Biochemist: The target is the probable Fe(2+)-trafficking protein from Betaproteobacteria: MGKMINCIKLGVESEGLDFPPVPGELGQKILDNVSKEAWQAWLKQQTMIINENRLNLSEEAARKYLRQQMEYYFFAGK

The starting nanobody, numbered sequentially along its chain, is: QVQLQESGGGLVQAGGSLRLSCAASGTISSITVTGWYRQAPGKQREWVAGIDGDGETLYADFVKGRFTISRDNAKNTVFLQMNSLKPEDTAVYYCNRIDLLRPYDDPPWGKGTQVTVSS

Structure prediction before any mutation:
Amino acid sequence: MGKMINCIKLGVESEGLDFPPVPGELGQKILDNVSKEAWQAWLKQQTMIINENRLNLSEEAARKYLRQQMEYYFFAGK
Amino acid sequence: QVQLQESGGGLVQAGGSLRLSCAASGTISSITVTGWYRQAPGKQREWVAGIDGDGETLYADFVKGRFTISRDNAKNTVFLQMNSLKPEDTAVYYCNRIDLLRPYDDPPWGKGTQVTVSS
């Protein structure tokens, strides 16, 4: 069960993740600021991004691009 | 399905070191994040450190440079080098994986490996 956090996407206090879904500073920001519900919404957006850009996640460049899109999704302009 | 096995625990004096291993029985995907977790009696399981397929790492604040996570791709193994151990590090240590492409869930936990740090 994750800690209650103030979710940056939902604008309300909600249950956060049990552990960071990615390493690095982005992982820590997500652990502190992103709820399970908002993370589930990102997973749907991630699928759209992969399909629209025809990403091959076995390639490092594609994984880095997806990481950038994740960071924009949660934190850009905020 | 990939199976994970923790090993390397034991009894050590405060200030000592241990190296934990998380061995995989199958191929580790480059999109997988492997993490170390710990649970002391009567406490909730807490995350310790993580490493992804590109070698990026993250550590919990309580680690404070004492632990190092690493991986050996040739052996499908992730390690946790624990130095400057303290009695409060006493716990059962677990490893587990997160797949970036699947819905977030609570994956099954193994038996773990016991670390006991005496003063």
């Amino acid at each position: 069960m994750g800690k209650m956090i103030n979710c940056i996407k939902l604008g309300v206090e909600s249950e956060g993740l049990d552990f960071p879904p990615v390493p690095g500073e982005l992982g820590q920001k997500i652990l502190d600021n992103v709820s399970k519900e908002a993370w589930q919404a990102w997973l749907k957006q991630q699928t759209m991004i992969i399909n629209e850009n025809r990403l091959n996640l076995s390639e490092e460049a594609a994984r880095k691009y997806l990481r950038q899109q994740m960071e924009y999704y949660f934190f850009a302009g905020k | 399905q990939v199976q994970l096995q923790e090993s390397g625990g034991g009894l050590v004096q405060a200030g000592g070191s241990l190296r934990l291993s998380c061995a995989a029985s199958g191929t580790i995907s480059s999109i997988t994040v492997t993490g170390w977790y710990r649970q002391a009696p009567g406490k909730q399981r807490e995350w310790v450190a993580g490493i992804d397929g590109d070698g990026e790492t993250l550590y919990a604040d309580f680690v404070k440079g004492r632990f190092t996570i690493s991986r050996d791709n040739a052996k499908n193994t992730v390690f946790l080098q624990m130095n400057s151990l303290k009695p409060e590090d006493t716990a059962v240590y677990y490893c587990n994986r997160i797949d970036l492409l699947r819905p977030y869930d609570d994956p099954p936990w193994g038996k773990g490996t016991q670390v006991t740090v005496s003063s």

Structural biologist: The structures are computed, and every change in binding reflects a model's prediction for that variant, not a measurement.

Biochemist: Give me a call on I98→H, in the binder's CDR3: keep, cut, or indifferent?

Structural biologist: Keep; predicted binding improves, and this becomes the incumbent. Isoleucine only packs against the target's F19. Histidine preserves that contact and adds a hydrogen bond to the backbone of target P21, which probably explains the gain. The binder's D54 also picks up a salt bridge to target R67.

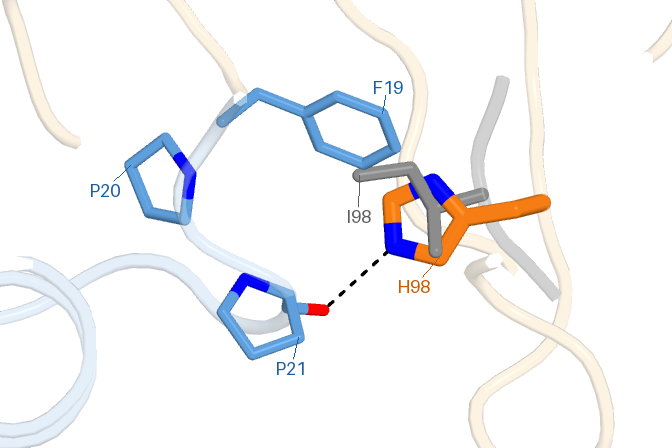
I98→H beside target F19, P20 and P21, with the old side chain gray, the new one orange and the target's residues blue. In every panel, a dashed line is a polar contact in that particular model; the text counts only contacts that most of the models share.

Biochemist: Which better describes D54→E, in CDR2: a stronger binder than the incumbent, or a weaker one?

Structural biologist: A weaker one, by prediction. Aspartate forms salt bridges with the target's R63 and R67. Glutamate keeps only R63 and lies near the like-charged target E60. The charge is unchanged, so I suspect the extra methylene positions it less well.

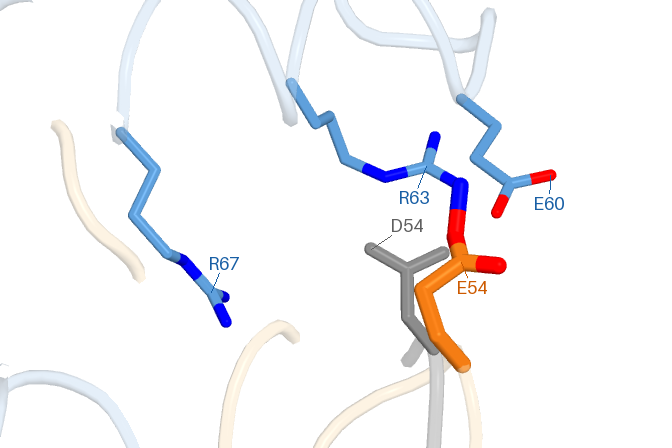
D54→E with target E60, R63 and R67.

Biochemist: Assuming S30→D were built, in CDR1, would it beat the incumbent at binding?

Structural biologist: Probably not; they'd be even, so serine stays. Its hydrogen bond to target R63 becomes a salt bridge, and the binder's Y104 gains contact with target K36. R63 already pairs with the binder's D54, so a second acid may add little.

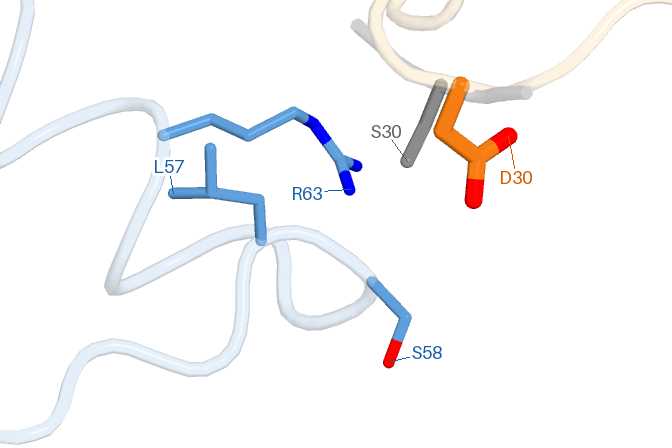
S30→D with target L57, S58 and R63.

Biochemist: Does S30→A confer improved recognition of the target?

Structural biologist: Yes, predicted recognition improves, and alanine is carried forward. It still rests against target R63 but gives up serine's hydrogen bond. The binder also loses the salt bridge from D54 to target R67 and the hydrogen bond from Y104 to the backbone of target D18. Those losses don't explain a gain, though they suggest these polar contacts are dispensable.

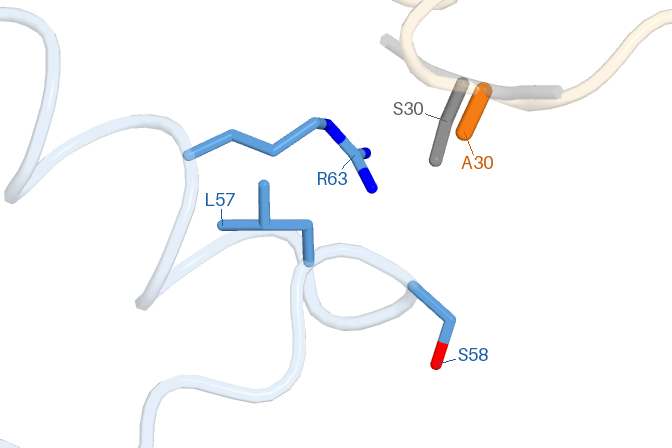
S30→A with target L57, S58 and R63.

Biochemist: Does V33→M, also in CDR1, disrupt association with the target?

Structural biologist: Yes, modelled association weakens, so valine stays. Valine packs on target P23, while methionine spreads across P21, V22 and P23. Touching more residues need not mean fitting better; a long, flexible side chain may be harder to seat against this loop than a compact one.

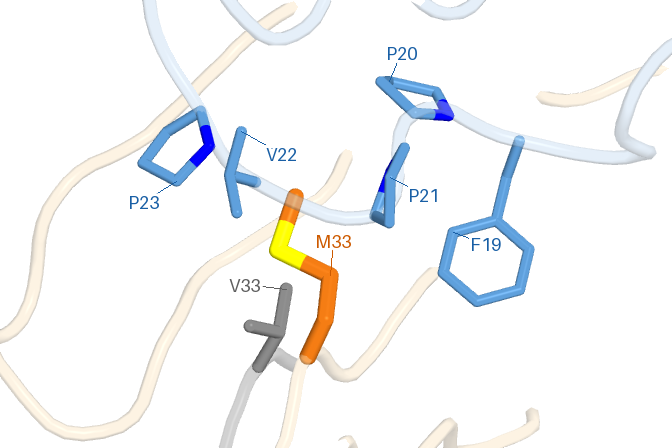
V33→M along the target loop from F19 to P23.

Biochemist: What's your call on L58→Y, in CDR2: keep, cut, or indifferent?

Structural biologist: Cut; predicted binding is far worse. Leucine nestles against the target's P20, P23, G27 and Q28, where a loop leads into a helix. With tyrosine, the model cannot place the binder reliably, so there are no new contacts to interpret. The ring may be too bulky.

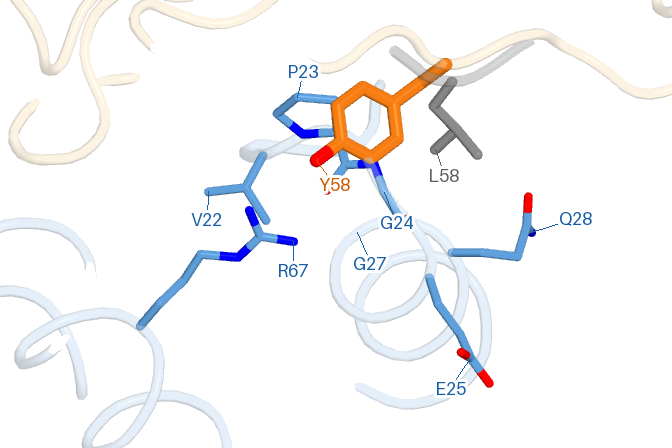
L58→Y, laid onto the earlier design's pose, with target P23, G24, G27 and Q28 among the residues drawn.

Biochemist: And L58→F, without the hydroxyl: stronger than the incumbent, or weaker?

Structural biologist: Much weaker in the prediction, again with no trustworthy binding arrangement. So tyrosine's hydroxyl can't be the whole problem. I infer that this patch of the target suits leucine's branched shape better than a flat, rigid ring. Leucine stays.

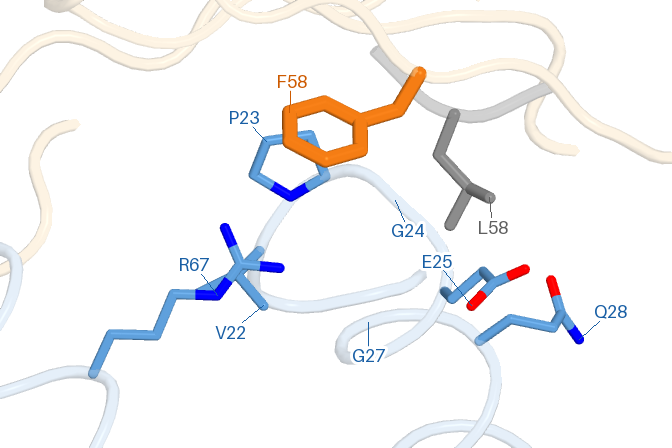
L58→F with target P23, G24, G27, Q28 and their neighbors.

Biochemist: If P103→I were built, in CDR3, would it beat the incumbent?

Structural biologist: Probably not; they come out level, and proline remains. Proline contacts target L43, whereas isoleucine contacts W39, a turn away on the same helix. Exchanging one hydrophobic contact for another seems an even trade.

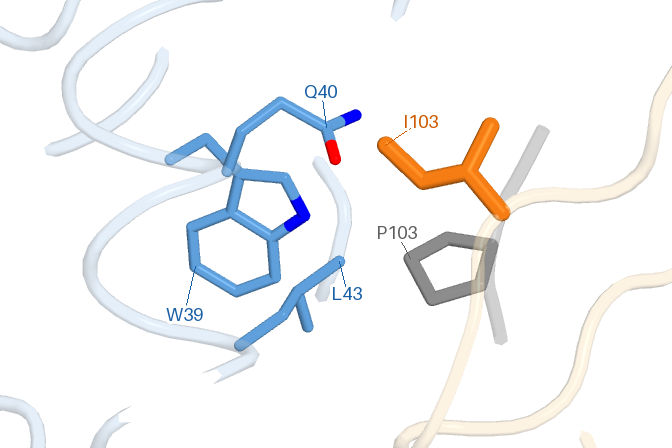
P103→I with target W39, Q40 and L43.

Biochemist: Does D54→N improve recognition?

Structural biologist: No, predicted recognition worsens sharply, so aspartate stays. Asparagine is nearly the same size but neutral, and the salt bridge to target R63 becomes a hydrogen bond. That removes the incumbent's like-charge encounter with target E60. The binder's I31 also gains contact with R63, and its Y104 hydrogen-bonds to target D18. None of this compensates, which suggests the charge pairing with R63 matters greatly.

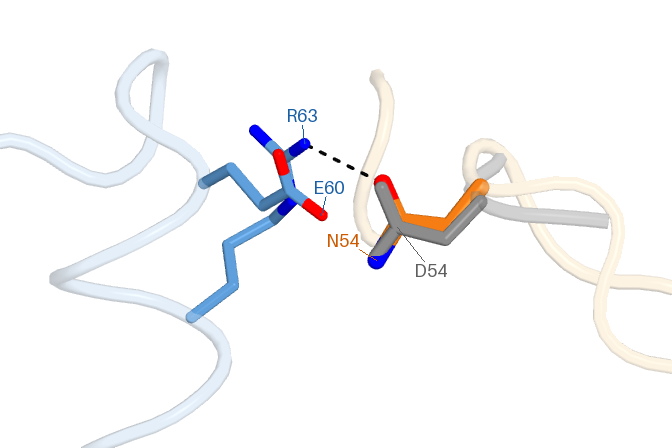
D54→N with target E60 and R63.

Biochemist: Does L101→K, in CDR3, disrupt association?

Structural biologist: No, computed association is essentially unaffected, and the incumbent stands. Leucine packs against target L57, and lysine reaches both L57 and I50. Its hydrocarbon stem can plausibly stand in for leucine, while its charge finds no partner.

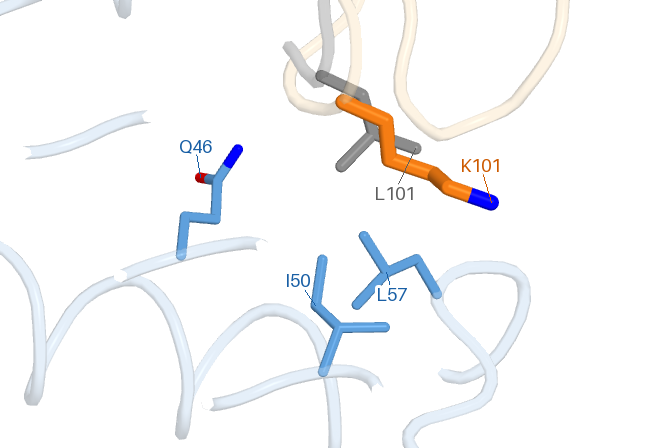
L101→K with target Q46, I50 and L57.

Biochemist: Next door, L100→T: keep, cut, or indifferent?

Structural biologist: Indifferent; predicted binding is flat, so leucine stays. Both residues hydrogen-bond to target Q46 through their backbone, which may be why the side chain matters little. Elsewhere, the binder's I31 gains contact with target R63, its Y104 with D18 and K36, and its D54 is no longer close to E60, all without net benefit.

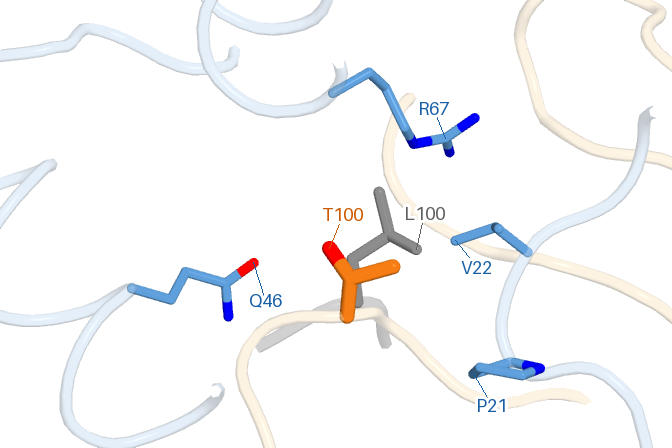
L100→T with target P21, V22, Q46 and R67.

Biochemist: Now a pair, G53→A/Y104→F, in CDR2 and CDR3. Stronger or weaker?

Structural biologist: A stronger predicted binder, and both mutations join the incumbent. Position 53 has no consistent target contact with either residue. At 104, tyrosine packs on target L17 and F19, and phenylalanine on L17 and W39. Dropping the hydroxyl may suit that hydrophobic surface, or alanine may steady CDR2. Neither mutation appears alone, so I can't assign the credit.

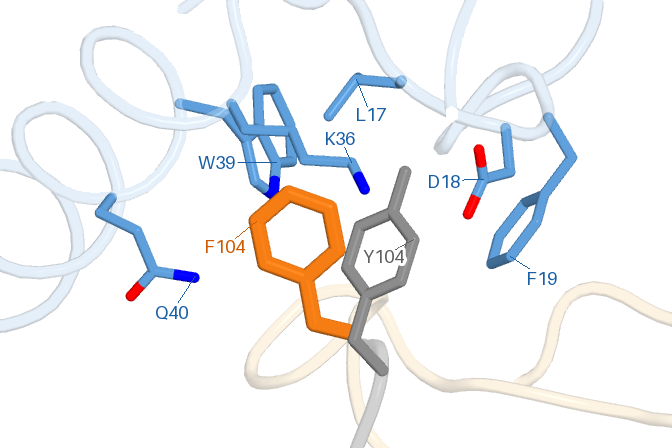
Y104→F with target L17, F19, W39 and nearby residues.

Biochemist: Would D52→E/L58→G, both in CDR2, beat the incumbent if built?

Structural biologist: Probably not; it is predicted to fall far short, and both are dropped. Glutamate retains aspartate's packing on target P23 and its salt bridge to R67. Glycine gives up leucine's packing and only grazes P23 and G24. The binder also loses E56's contact with P23 and the backbone hydrogen bond from T57 to target G24. New contacts from its L100 to target V22 and F104 to P21 don't make up for it. Losing leucine is the likelier cause, though the pair can't prove that.

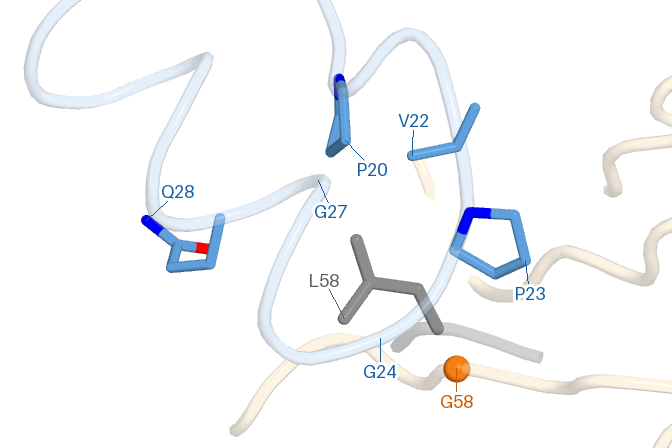
L58→G with target P20, P23, G24, G27 and Q28 among the residues drawn.

Biochemist: Does A30→P/P103→L confer better recognition?

Structural biologist: No, modelled recognition worsens, so neither is kept. Alanine only brushes target L57, S58 and R63, while proline settles against S58. At 103, the incumbent's proline touches target P21, W39 and L43, but leucine retains only L43. Either that lost packing or a constrained CDR1 backbone could be responsible.

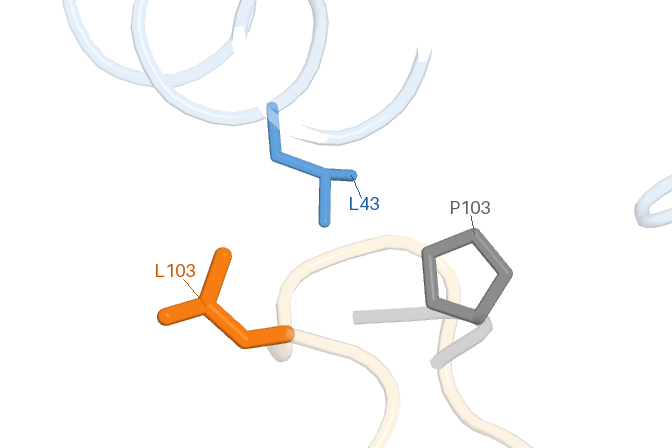
P103→L beside target L43, with the old binder laid onto the new pose.

Biochemist: Does H98→W disrupt association?

Structural biologist: Yes, severely in the prediction, so histidine stays. Tryptophan still packs on target F19 and P21, but the hydrogen bond to the P21 backbone disappears, as does the contact between binder P103 and target L43. Isoleucine lacks that bond too, which suggests the site rewards a modest ring with a well-placed donor. Tryptophan's bulk may also shift CDR3.

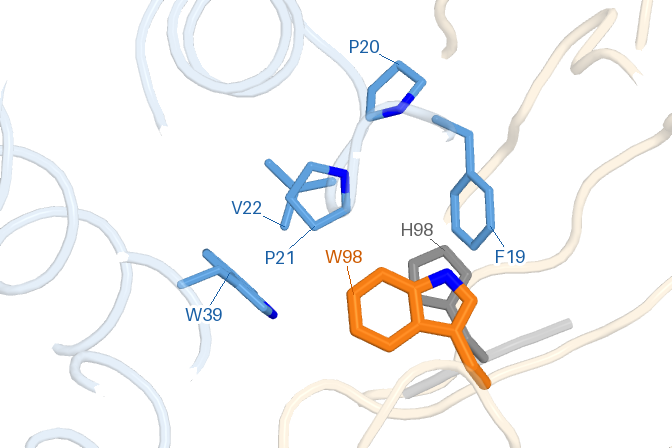
H98→W with target F19, P20, P21, V22 and W39.

Biochemist: Give me a call on L58→E/P103→T.

Structural biologist: Cut; predicted binding is far worse, and the model settles on no credible complex. In the incumbent, both positions supply nonpolar packing: 58 against target P20, P23, G27 and Q28, and 103 against P21, W39 and L43. I suspect the charge at 58 most, given that position's sensitivity, but threonine may contribute.

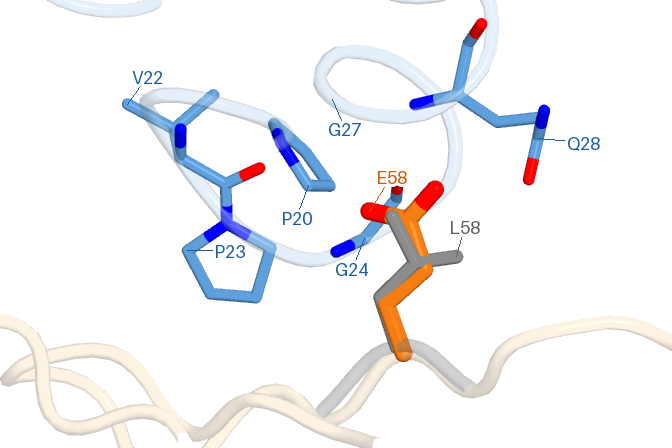
L58→E, laid onto the earlier design's pose, with target P20, P23, G27, Q28 and their neighbors.

Biochemist: Which describes D54→I better, a stronger binder or a weaker one?

Structural biologist: A far weaker one by prediction, with no dependable placement on the target, so aspartate remains. Isoleucine cannot form aspartate's salt bridge to target R63. That fits the other substitutions here: both neutral residues cost a great deal, while glutamate, which keeps the charge, costs less.

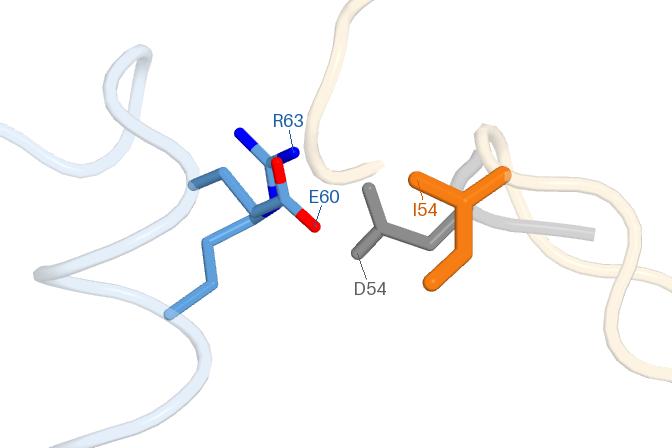
D54→I with target E60 and R63.

Biochemist: Assuming G50→N were built, in CDR2, would it beat the incumbent?

Structural biologist: Most likely, yes, and it becomes the incumbent. Glycine hardly reaches target P23. Asparagine packs against it and hydrogen-bonds to the backbone of target P20, while the binder's F104 gains contact with P21. It appears to fill unused space. As with histidine at 98, its side chain finds a partner in the backbone of this proline-rich loop, whose carbonyls can accept hydrogen bonds.

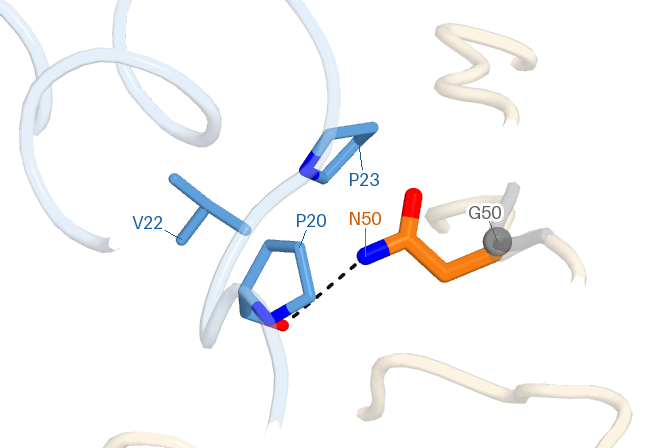
G50→N with target P20, V22 and P23.

Biochemist: Does E56→M, also in CDR2, improve recognition?

Structural biologist: No; predicted recognition is about the same, so glutamate stays. Both side chains lie against target P23 and G24. The contact seems to need only a stretch of side chain, with the charge contributing little.

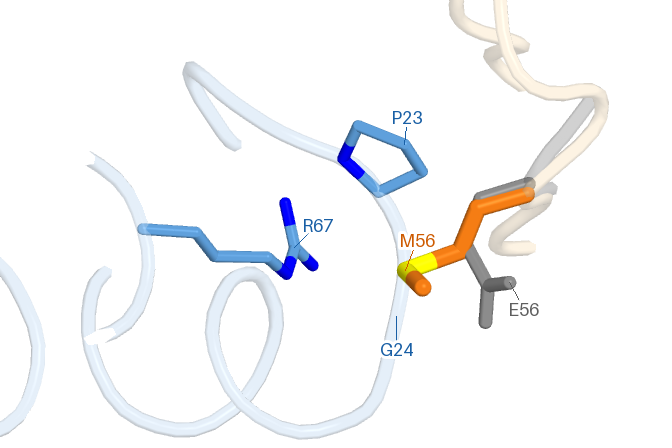
E56→M with target P23, G24 and R67.

Biochemist: Which design comes out best overall?

Structural biologist: The one carrying S30→A/G50→N/G53→A/I98→H/Y104→F. It is predicted to bind far better than the starting nanobody, with a confidently modelled interface. Its sequence is: QVQLQESGGGLVQAGGSLRLSCAASGTISAITVTGWYRQAPGKQREWVANIDADGETLYADFVKGRFTISRDNAKNTVFLQMNSLKPEDTAVYYCNRHDLLRPFDDPPWGKGTQVTVSS

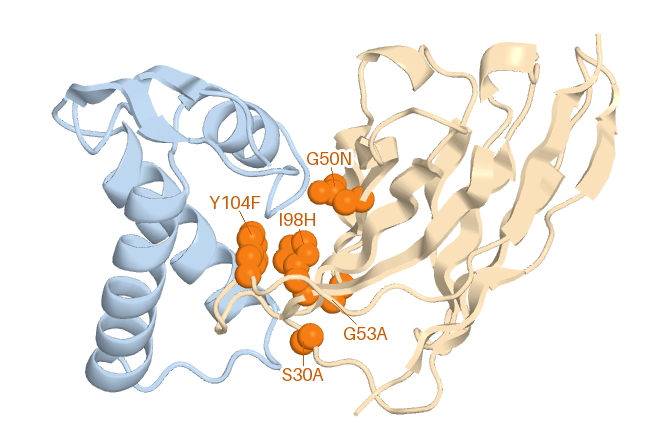
The whole final complex, with the target pale blue, the binder pale orange and the side chains that differ from the start as orange spheres.

Biochemist: So what does this target want from a binder?

Structural biologist: The predictions favor a close fit around the target's loop from F19 to G24. On the binder, that means histidine at 98 and asparagine at 50 to hydrogen-bond to the loop's backbone, compact valine at 33, and leucine at 58. The binder's framework Y37 and W47 pack on target F19, and its T57 pairs backbone to backbone with G24, though no mutation tests those three.

Beyond the loop, they favor aspartate at binder position 54, facing target R63, and alanine over a polar residue at 30. Phenylalanine at 104 covers target L17, F19, P21 and W39, but its benefit is inseparable from that of alanine at 53. Binder positions 56, 100, 101 and 103 each tolerate a single substitution without predicted gain.

The predictions argue against aromatic rings at 58, and probably glycine or an acid there too. They also disfavor neutralizing or lengthening 54, methionine at 33 and tryptophan at 98. Extra contacts alone are a poor guide here, and the modelled interface responds best to modest side chains that fit the space and meet a specific partner.